Mutating a minibinder against 7,8-dihydroneopterin aldolase

The target is 7,8-dihydroneopterin aldolase from Actinomycetota: MTIELKSLVLFGHHGYLEEERRLGQRFLVDLWVDVDDDATSSDDIDETVDYRHLAGLVREVFAGPERLLLEGLAGEVVDRILERFAAVERVRVRVRKPDVVLDPPVEHAAVIVERARTA

The starting design is a 75-residue minibinder: RREELFRRARRDFFLAPDAERERKAEAFLRGYERSSDGSVYFTFQGVPLSFSARDAAVFSWVVRKNLRRIRRAAQ

This is the structural model for those sequences.
């Protein structure tokens, strides 16, 4: 089973450019979490992956220390999800900057990080 | 204190619903286009705040991008 969060909206002061850190911008987070099918059929609250807890974890990461690079934010999200939810087998996160200003213009800049449980 | 309030004002802009963000963006651009020195002044929660000329120039690009996005979605 895959749990999806699409376009989770966050505001933060992360960014490589000094004006990004000073002014802040919104970020959009897309999350795909693959969960063991046996866990979804157990009806066990302690083993259930709850999308509200996933959203809360993303908020915690973005409220943490200011980061220069998006891959740091994305990497921390995937690592924390794998650490906190034993039933999760694979995590894919996309962190988008929809308000980034580039020449030539873009709709957004983004990084995608995907990680599977290996242990 | 003004810096924290300014941070909140920017957050409110970025997180506002489309109609509210459109109104704020239009007000910002009117002030920016009228500005003699490039600075833009506004009021947030009864407190006067400002973008310096440099920050206003940067923010004007963000504002224009947001207006285009909002108007395209409304079509």
């Amino acid at each position: 089973m895959t749990i999806e969060l699409k376009s989770l909206v966050l505001f933060g002061h992360h960014g490589y450019l000094e004006e990004e850190r000073r002014l802040g911008q919104r970020f959009l987070v897309d999350l795909w979490v693959d969960v063991d099918d046996d866990a979804t059929s157990s009806d066990d609250i302690d083993e259930t992956v709850d999308y509200r807890h996933l959203a809360g974890l993303v908020r915690e990461v973005f409220a943490g220390p200011e980061r220069l690079l998006l891959e740091g934010l994305a990497g921390e999200v995937v690592d924390r999800i794998l650490e906190r939810f034993a039933a999760v087998e694979r995590v894919r996160v996309r962190v988008r900057k929809p308000d980034v200003v580039l020449d030539p213009p873009v709709e957004h800049a983004a990084v995608i990080v995907e990680r599977a449980r290996t242990a | 204190r003004r810096e924290e309030l300014f941070r909140r004002a920017r957050r409110d802009f970025f997180l506002a619903p489309d109609a509210e963000r459109e109104r704020k963006a239009e007000a910002f651009l009117r002030g920016y286009e009228r500005s003699s020195d490039g600075s833009v002044y506004f009021t947030f929660q009864g407190v006067p705040l400002s973008f310096s000329a440099r920050d206003a120039a940067v923010f004007s690009w963000v504002v224009r991008k947001n207006l285009r996005r909002i108007r395209r979605a409304a079509q």

Every structure and every effect on binding described here comes from computation, not from an experiment.

Is a mutant that changes the binder's arginine 11 to glutamate likely to gain or lose affinity?

Prediction: Likely neither; affinity probably holds. Arg11, in the binder's first helix, rests against the target's Phe11. The mutant cannot be placed reliably, so its contacts offer no explanation for why reversing the charge matters so little. The starting sequence remains the working design.

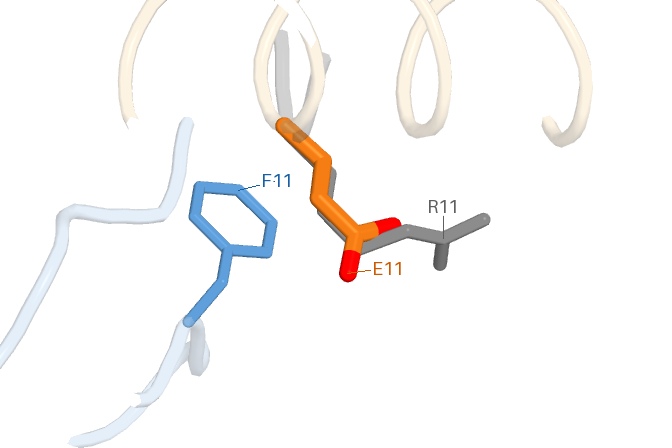
Arginine 11 to glutamate beside target Phe11, with the old side chain gray, the new one orange and the target blue. These views use one predicted model apiece and draw its polar contacts as dashes; the text follows the consensus of the predictions, so the two can differ.

How does the favourability of binding respond to changing arginine 10 to tyrosine, phenylalanine 14 to alanine, arginine 54 to glutamate and arginine 69 to lysine?

Prediction: It goes down. In the working design, Arg10 hydrogen-bonds to the backbone of target Arg22 and Leu23, and Phe14 lies across target Phe11, Gln25, Arg26 and Asp99. In the third helix, Arg54 sits near target Arg22, and Arg69 forms a salt bridge with target Asp99. Losing the broad ring may outweigh any relief of charge repulsion at 54, but the mutant's pose is uncertain and no mutation is isolated.

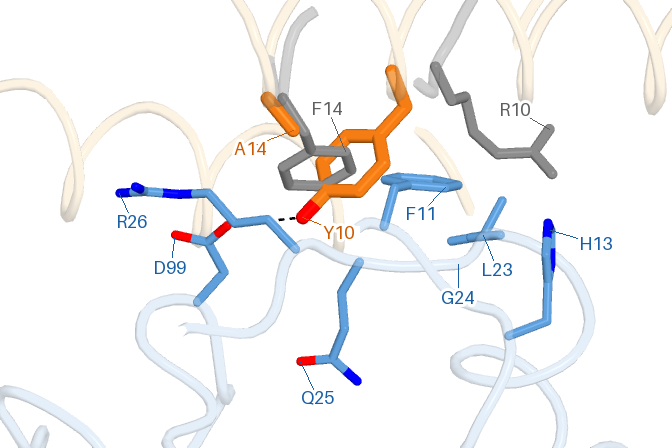
Arginine 10 to tyrosine and phenylalanine 14 to alanine, near target Phe11, Leu23, Arg26 and Asp99.

Does changing arginine 10 to tryptophan, arginine 11 to tryptophan, aspartate 55 to asparagine and lysine 65 to tyrosine tend to improve or spoil binding?

Prediction: It tends to spoil it. The third helix gives up the Asp55 charge that pairs with target Arg22, along with the Lys65 amine that bonds to the target's backbone. The added rings may also be hard to accommodate, though there is no dependable pose to check.

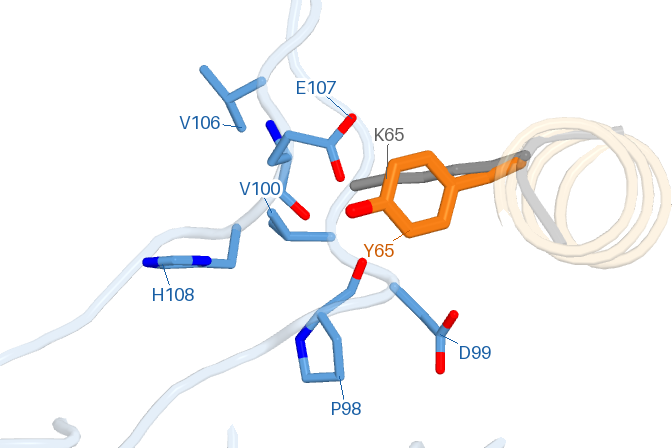
Lysine 65 to tyrosine, laid onto the earlier design's pose near target Pro98, Val100, Val106 and Glu107.

Is phenylalanine 14 to histidine bad news for binding?

Prediction: Yes, binding suffers. Histidine keeps a ring at this first-helix position, but a smaller and more polar one. The mutant has no clear placement, so it is only an inference that the surface around target Phe11 prefers a greasier partner.

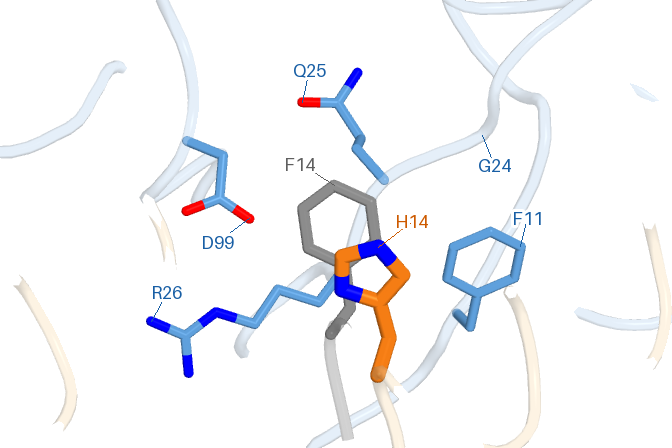
Phenylalanine 14 to histidine among target Phe11, Gln25, Arg26 and Asp99.

Does changing phenylalanine 14 to methionine give tighter binding than the working design?

Prediction: No, it binds about as tightly. Methionine keeps the contacts with target Phe11 and Arg26 and loses those with Gln25 and Asp99, while binder Asn66 gains a hydrogen bond to target Arg26. This suggests that nonpolar bulk matters more here than aromaticity. The working design keeps Phe14.

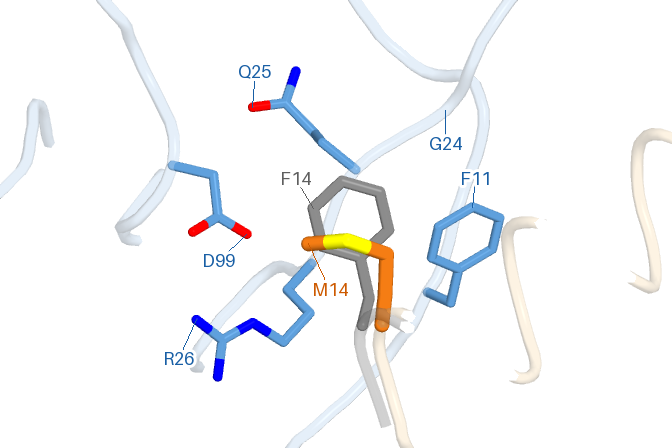
Phenylalanine 14 to methionine among target Phe11, Gln25, Arg26 and Asp99.

Does lysine 65 to glycine improve or worsen binding?

Prediction: Neither; it looks neutral. Lys65 hydrogen-bonds to the backbone of target loop residues Pro98, Val100, Val106 and Glu107. Glycine makes no lasting contact, and binder Arg69 also loses some contacts while moving away from the like-charged target Arg26. The contacts do not readily explain why so much can go at so little cost. Lys65 stays.

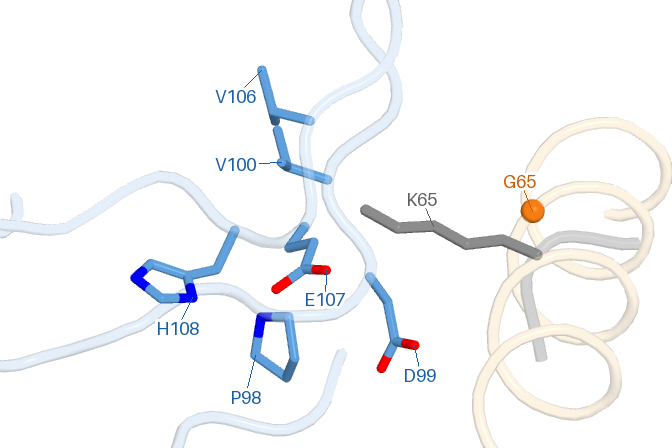
Lysine 65 to glycine beside target Pro98, Val100, Val106 and Glu107.

Is a mutant combining arginine 7 to alanine with leucine 15 to isoleucine likely to gain or lose affinity?

Prediction: Likely to gain affinity. Both first-helix positions actually lose contact: Ala7 gives up arginine's hydrogen bond and packing with target His13, and Ile15 only grazes target Val9 and Phe11, where leucine sat against Phe11. Binder Asn66 picks up a hydrogen bond to target Arg26, but that also appears in the neutral Met14 mutant, so the gain is not well explained. Both mutations enter the working design.

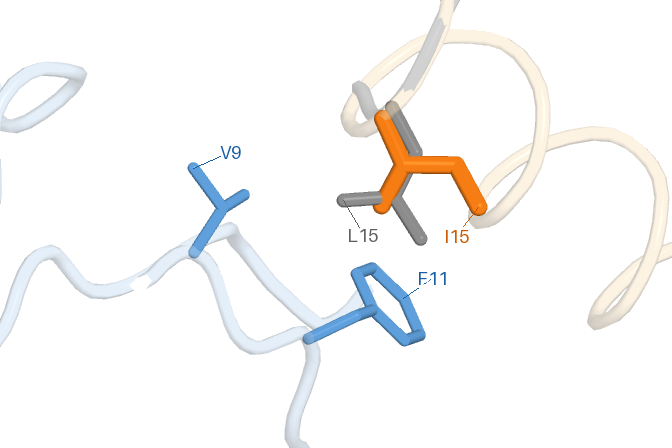
Leucine 15 to isoleucine next to target Val9 and Phe11.

What happens to the favourability of binding on changing arginine 11 to glutamate and arginine 69 to lysine?

Prediction: It goes down sharply. Arg69 pairs with target Asp99 and bonds to the backbone of target Pro98, an arrangement the shorter lysine may not reproduce. Glu11 alone is neutral in the starting design, which points suspicion at Lys69, but the pose is unresolved and the mutations could act together.

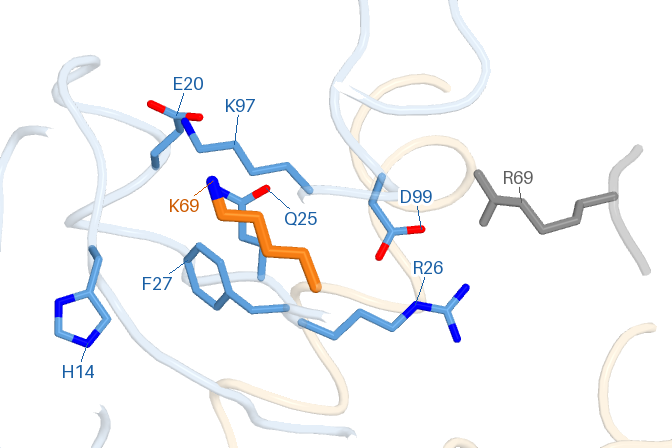
Arginine 69 to lysine, laid onto the earlier design's pose, with target Arg26, Lys97 and Asp99.

Does changing arginine 10 to isoleucine, arginine 11 to leucine, isoleucine 15 to leucine and arginine 21 to tryptophan tend to improve or spoil binding?

Prediction: It tends to spoil it badly. The mutant removes the side chain at 10 that bonds to the target's backbone, as well as a second-helix charge at 21 close to target Arg26. No trustworthy pose emerges and the cause stays open, but adding hydrophobic residues wholesale does not appear to help.

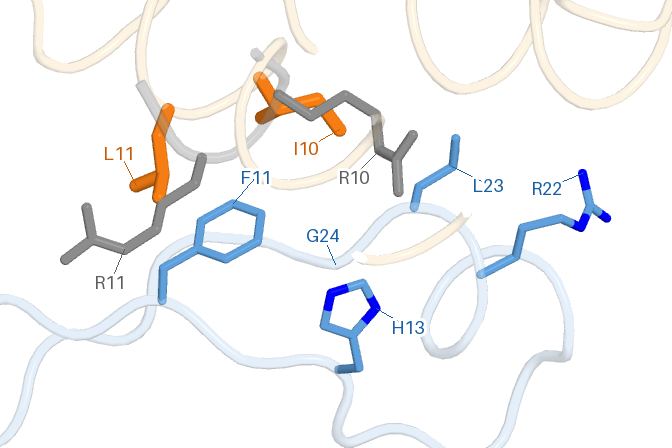
Arginine 10 to isoleucine and arginine 11 to leucine, near target Phe11, Arg22 and Leu23.

Is arginine 10 to methionine bad news for binding?

Prediction: No, very good news: binding rises by a large margin. Methionine gives up the hydrogen bonds to the backbone of target Arg22 and Leu23, but nestles against Phe11 as well as Leu23. Binder Phe6 now meets target Leu23, and binder Phe14 reaches target Gly24. A flexible, unbranched, nonpolar chain probably suits this hydrophobic spot better than a charged one. Met10 joins the working design.

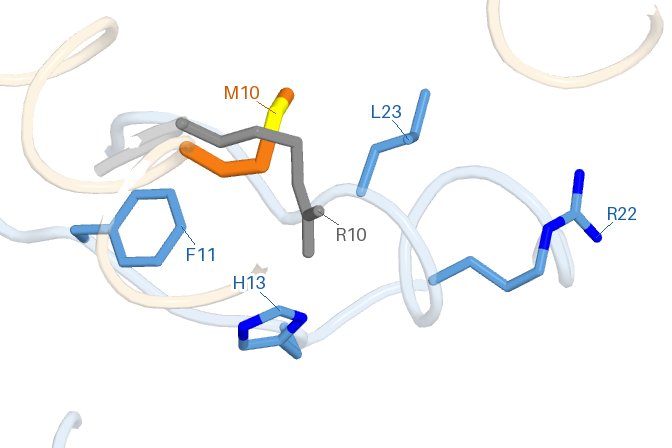
Arginine 10 to methionine with target Phe11, His13, Arg22 and Leu23.

With Met10 in place, does arginine 11 to glutamate make the binder hold on more tightly?

Prediction: No, about as tightly. Both side chains lean on target Phe11. That contact probably uses their carbon stems, which would explain why the charge at the tip makes little difference. The mutation is not carried forward from this mutant.

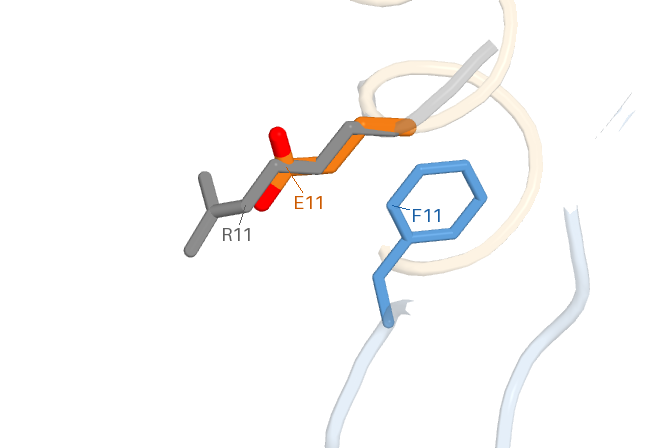
Arginine 11 to glutamate against target Phe11.

Does methionine 10 to phenylalanine improve or worsen binding?

Prediction: It worsens it greatly. Met10 fits against target Phe11 and Leu23, whereas the mutant finds no convincing position on the target. Both residues are hydrophobic, so shape is the likely problem: a rigid ring cannot bend as methionine does.

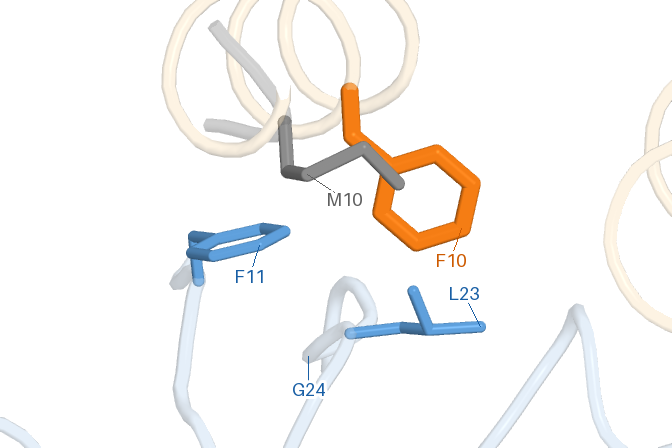
Methionine 10 to phenylalanine beside target Phe11, Leu23 and Gly24.

Is affinity likely to rise or fall on changing methionine 10 to valine, arginine 54 to alanine, phenylalanine 59 to tyrosine and valine 62 to leucine?

Prediction: Likely to fall a long way. In the working design's third helix, Arg54 touches target Arg22, Phe59 brushes target Leu23, and Val62 skims target Asp99 and Val101. Short, branched valine may fail to fill methionine's place at 10, but with several mutations and an uncertain pose, it cannot take the blame alone.

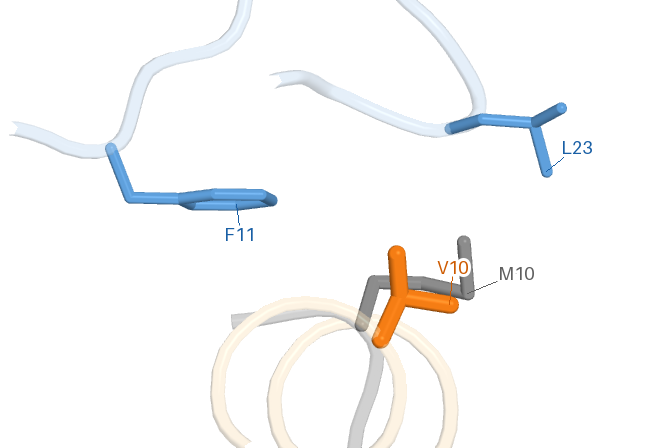
Methionine 10 to valine beside target Phe11 and Leu23.

How does arginine 69 to isoleucine affect the favourability of binding?

Prediction: It goes down. Isoleucine makes no stable contact, so the salt bridge to target Asp99 and the bond to the Pro98 backbone disappear. Binder Lys65 also stops resting on Asp99. In this setting, those losses seem to outweigh removing a positive charge near target Arg26.

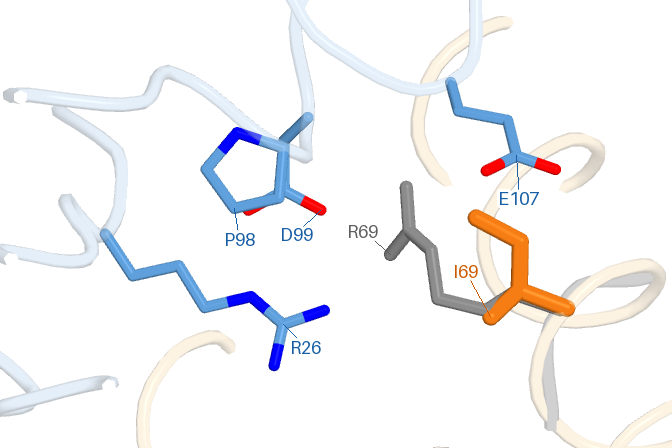
Arginine 69 to isoleucine near target Arg26, Pro98, Asp99 and Glu107.

Does changing alanine 7 to arginine, arginine 11 to glutamate, isoleucine 15 to leucine and arginine 69 to methionine tend to improve or spoil binding?

Prediction: It tends to improve it. Where Ala7 and Ile15 make only glancing contact, Arg7 lies on target His13 and forms a salt bridge with target Glu66, and Leu15 settles on target Phe11 alongside binder Glu11. Met69 loses the bridge to target Asp99 and just brushes Glu107, but removes a like charge near Arg26. Binder Asp55 adds packing against target Arg22, and binder Lys65 shifts its packing from target Asp99 to Val101.

These gains may offset what is lost at 69, though no single mutation can be credited. All four pass into the working design.

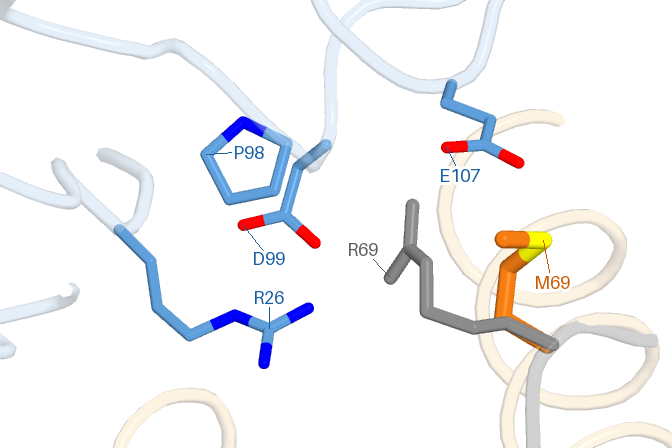
Arginine 69 to methionine near target Arg26, Pro98, Asp99 and Glu107.

Is arginine 72 to tyrosine bad news for binding?

Prediction: No, it is neutral news. Arg72, near the end of the third helix, forms a salt bridge with target Glu107, while tyrosine finds no regular partner. The bridge may be worth little, or new packing between binder Arg54 and target Arg22 may compensate. Arg72 stays.

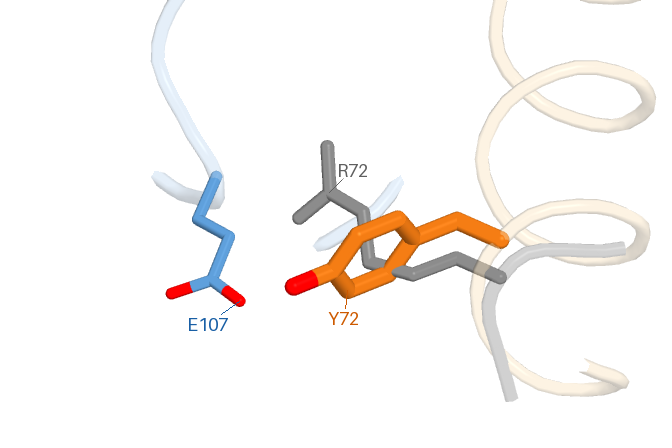
Arginine 72 to tyrosine next to target Glu107.

Does a mutant with glycine 31 to alanine and phenylalanine 51 to tyrosine bind more tightly than the working design?

Prediction: No, about as tightly. Position 31, in the second helix, has no persistent target contact either way. Position 51, in the second strand, meets target Leu23 with either ring, so the added hydroxyl seems to offer little. Neither mutation is kept.

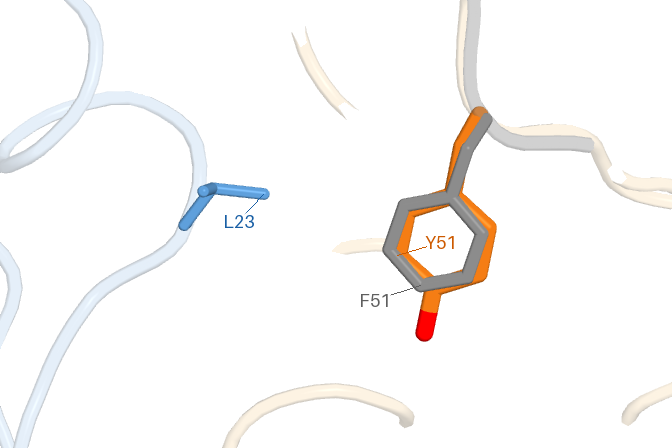
Phenylalanine 51 to tyrosine against target Leu23.

Does changing glutamate 11 to lysine, leucine 15 to methionine, phenylalanine 59 to tyrosine and valine 62 to arginine improve or worsen binding?

Prediction: It worsens it. Lys11 still touches target Phe11, Met15 spreads over target Val9, Phe11 and Arg26, and Arg62 reaches target Gln25 and bonds to the Gly24 backbone. However, binder Phe14 loses those same Gly24 and Gln25 contacts, and Tyr59 meets target Leu23 more lightly than phenylalanine does. Arg62 may be competing with Phe14, although nothing isolates that effect.

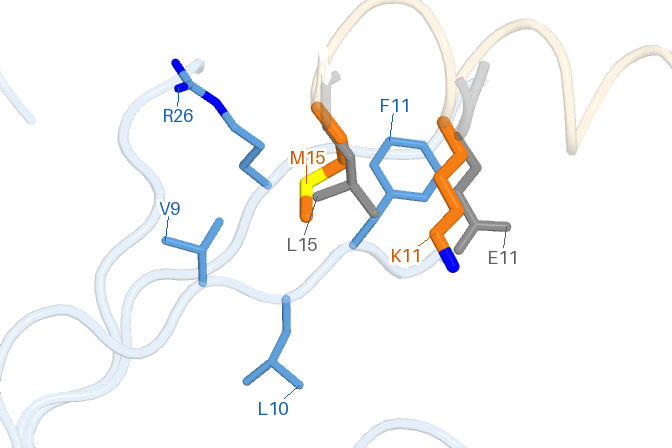
Leucine 15 to methionine and glutamate 11 to lysine, near target Val9, Phe11 and Arg26.

Is a mutant pairing phenylalanine 14 to glutamine with lysine 65 to arginine likely to gain or lose affinity?

Prediction: Likely to lose a great deal. Gln14 touches target Phe11 and bonds to the Gly24 backbone, but no longer covers Gln25, Arg26 or Asp99. Arg65 keeps lysine's backbone bonds without its packing against target Val101. Binder Phe59 and Asn66 lose their holds on target Leu23 and Asp99, and a new salt bridge from binder Arg54 to target Glu19 does not make up the difference. The result fits a preference for nonpolar bulk at 14, though Arg65 may contribute.

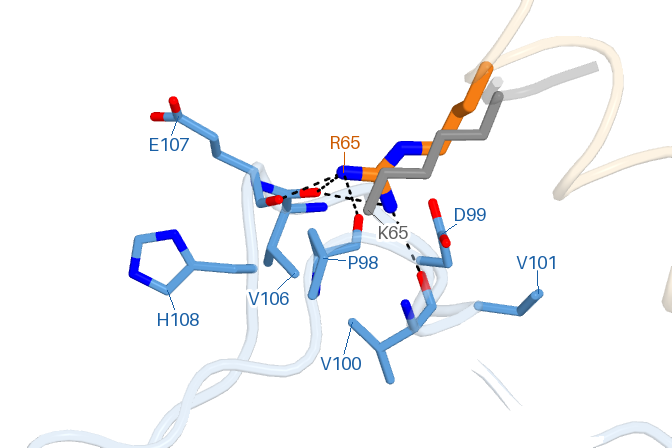
Lysine 65 to arginine beside target Pro98, Val100, Val101, Val106 and Glu107.

The best design overall is the mutant that brings Arg7, Glu11, Leu15 and Met69 together with Met10: RREELFRRAMEDFFLAPDAERERKAEAFLRGYERSSDGSVYFTFQGVPLSFSARDAAVFSWVVRKNLRMIRRAAQ

It is predicted to bind far better than the starting design, and its interface is modelled with confidence. Positions 7 and 15 end where they began, so the net mutations are arginine 10 to methionine, arginine 11 to glutamate and arginine 69 to methionine.

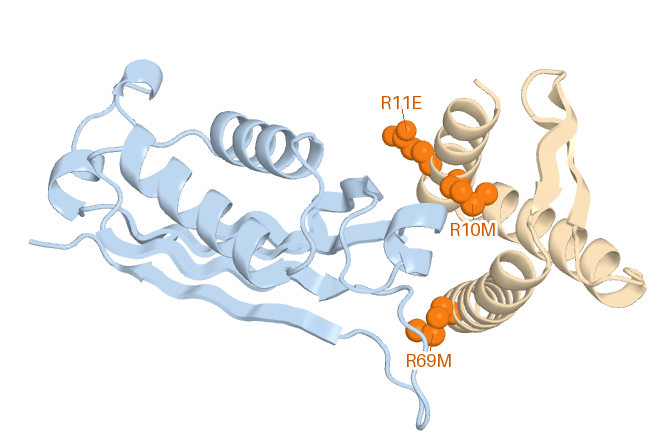
The final complex, with the target pale blue, the binder pale orange and side chains that differ from the start as orange spheres.

For this target, the predictions favor a binder that covers Phe11 and Leu23 with well-fitted nonpolar side chains. The clearest preference is for methionine at binder position 10, where every mutant carrying a ring or a branched chain fares worse, although only phenylalanine is tested alone. Position 14 wants a large hydrophobic residue, either phenylalanine or methionine. Around them, binder Leu15 helps cover target Phe11, while binder Phe6, Phe51, Val58 and Phe59 gather on target Leu23.

Polar contacts complete the modelled interface, with binder Arg7 paired to target Glu66, Asp55 to target Arg22 and Asn66 to target Asp99, though their individual worth is not established. Position 11 accepts either charge, and Lys65 and Arg72 can each be replaced at little predicted cost. Position 69 needs more care, since arginine beats isoleucine and methionine succeeds only in company. The predictions argue against polar or tiny residues at 14, rigid bulk at 10, and new contacts that come at the expense of the existing hydrophobic packing.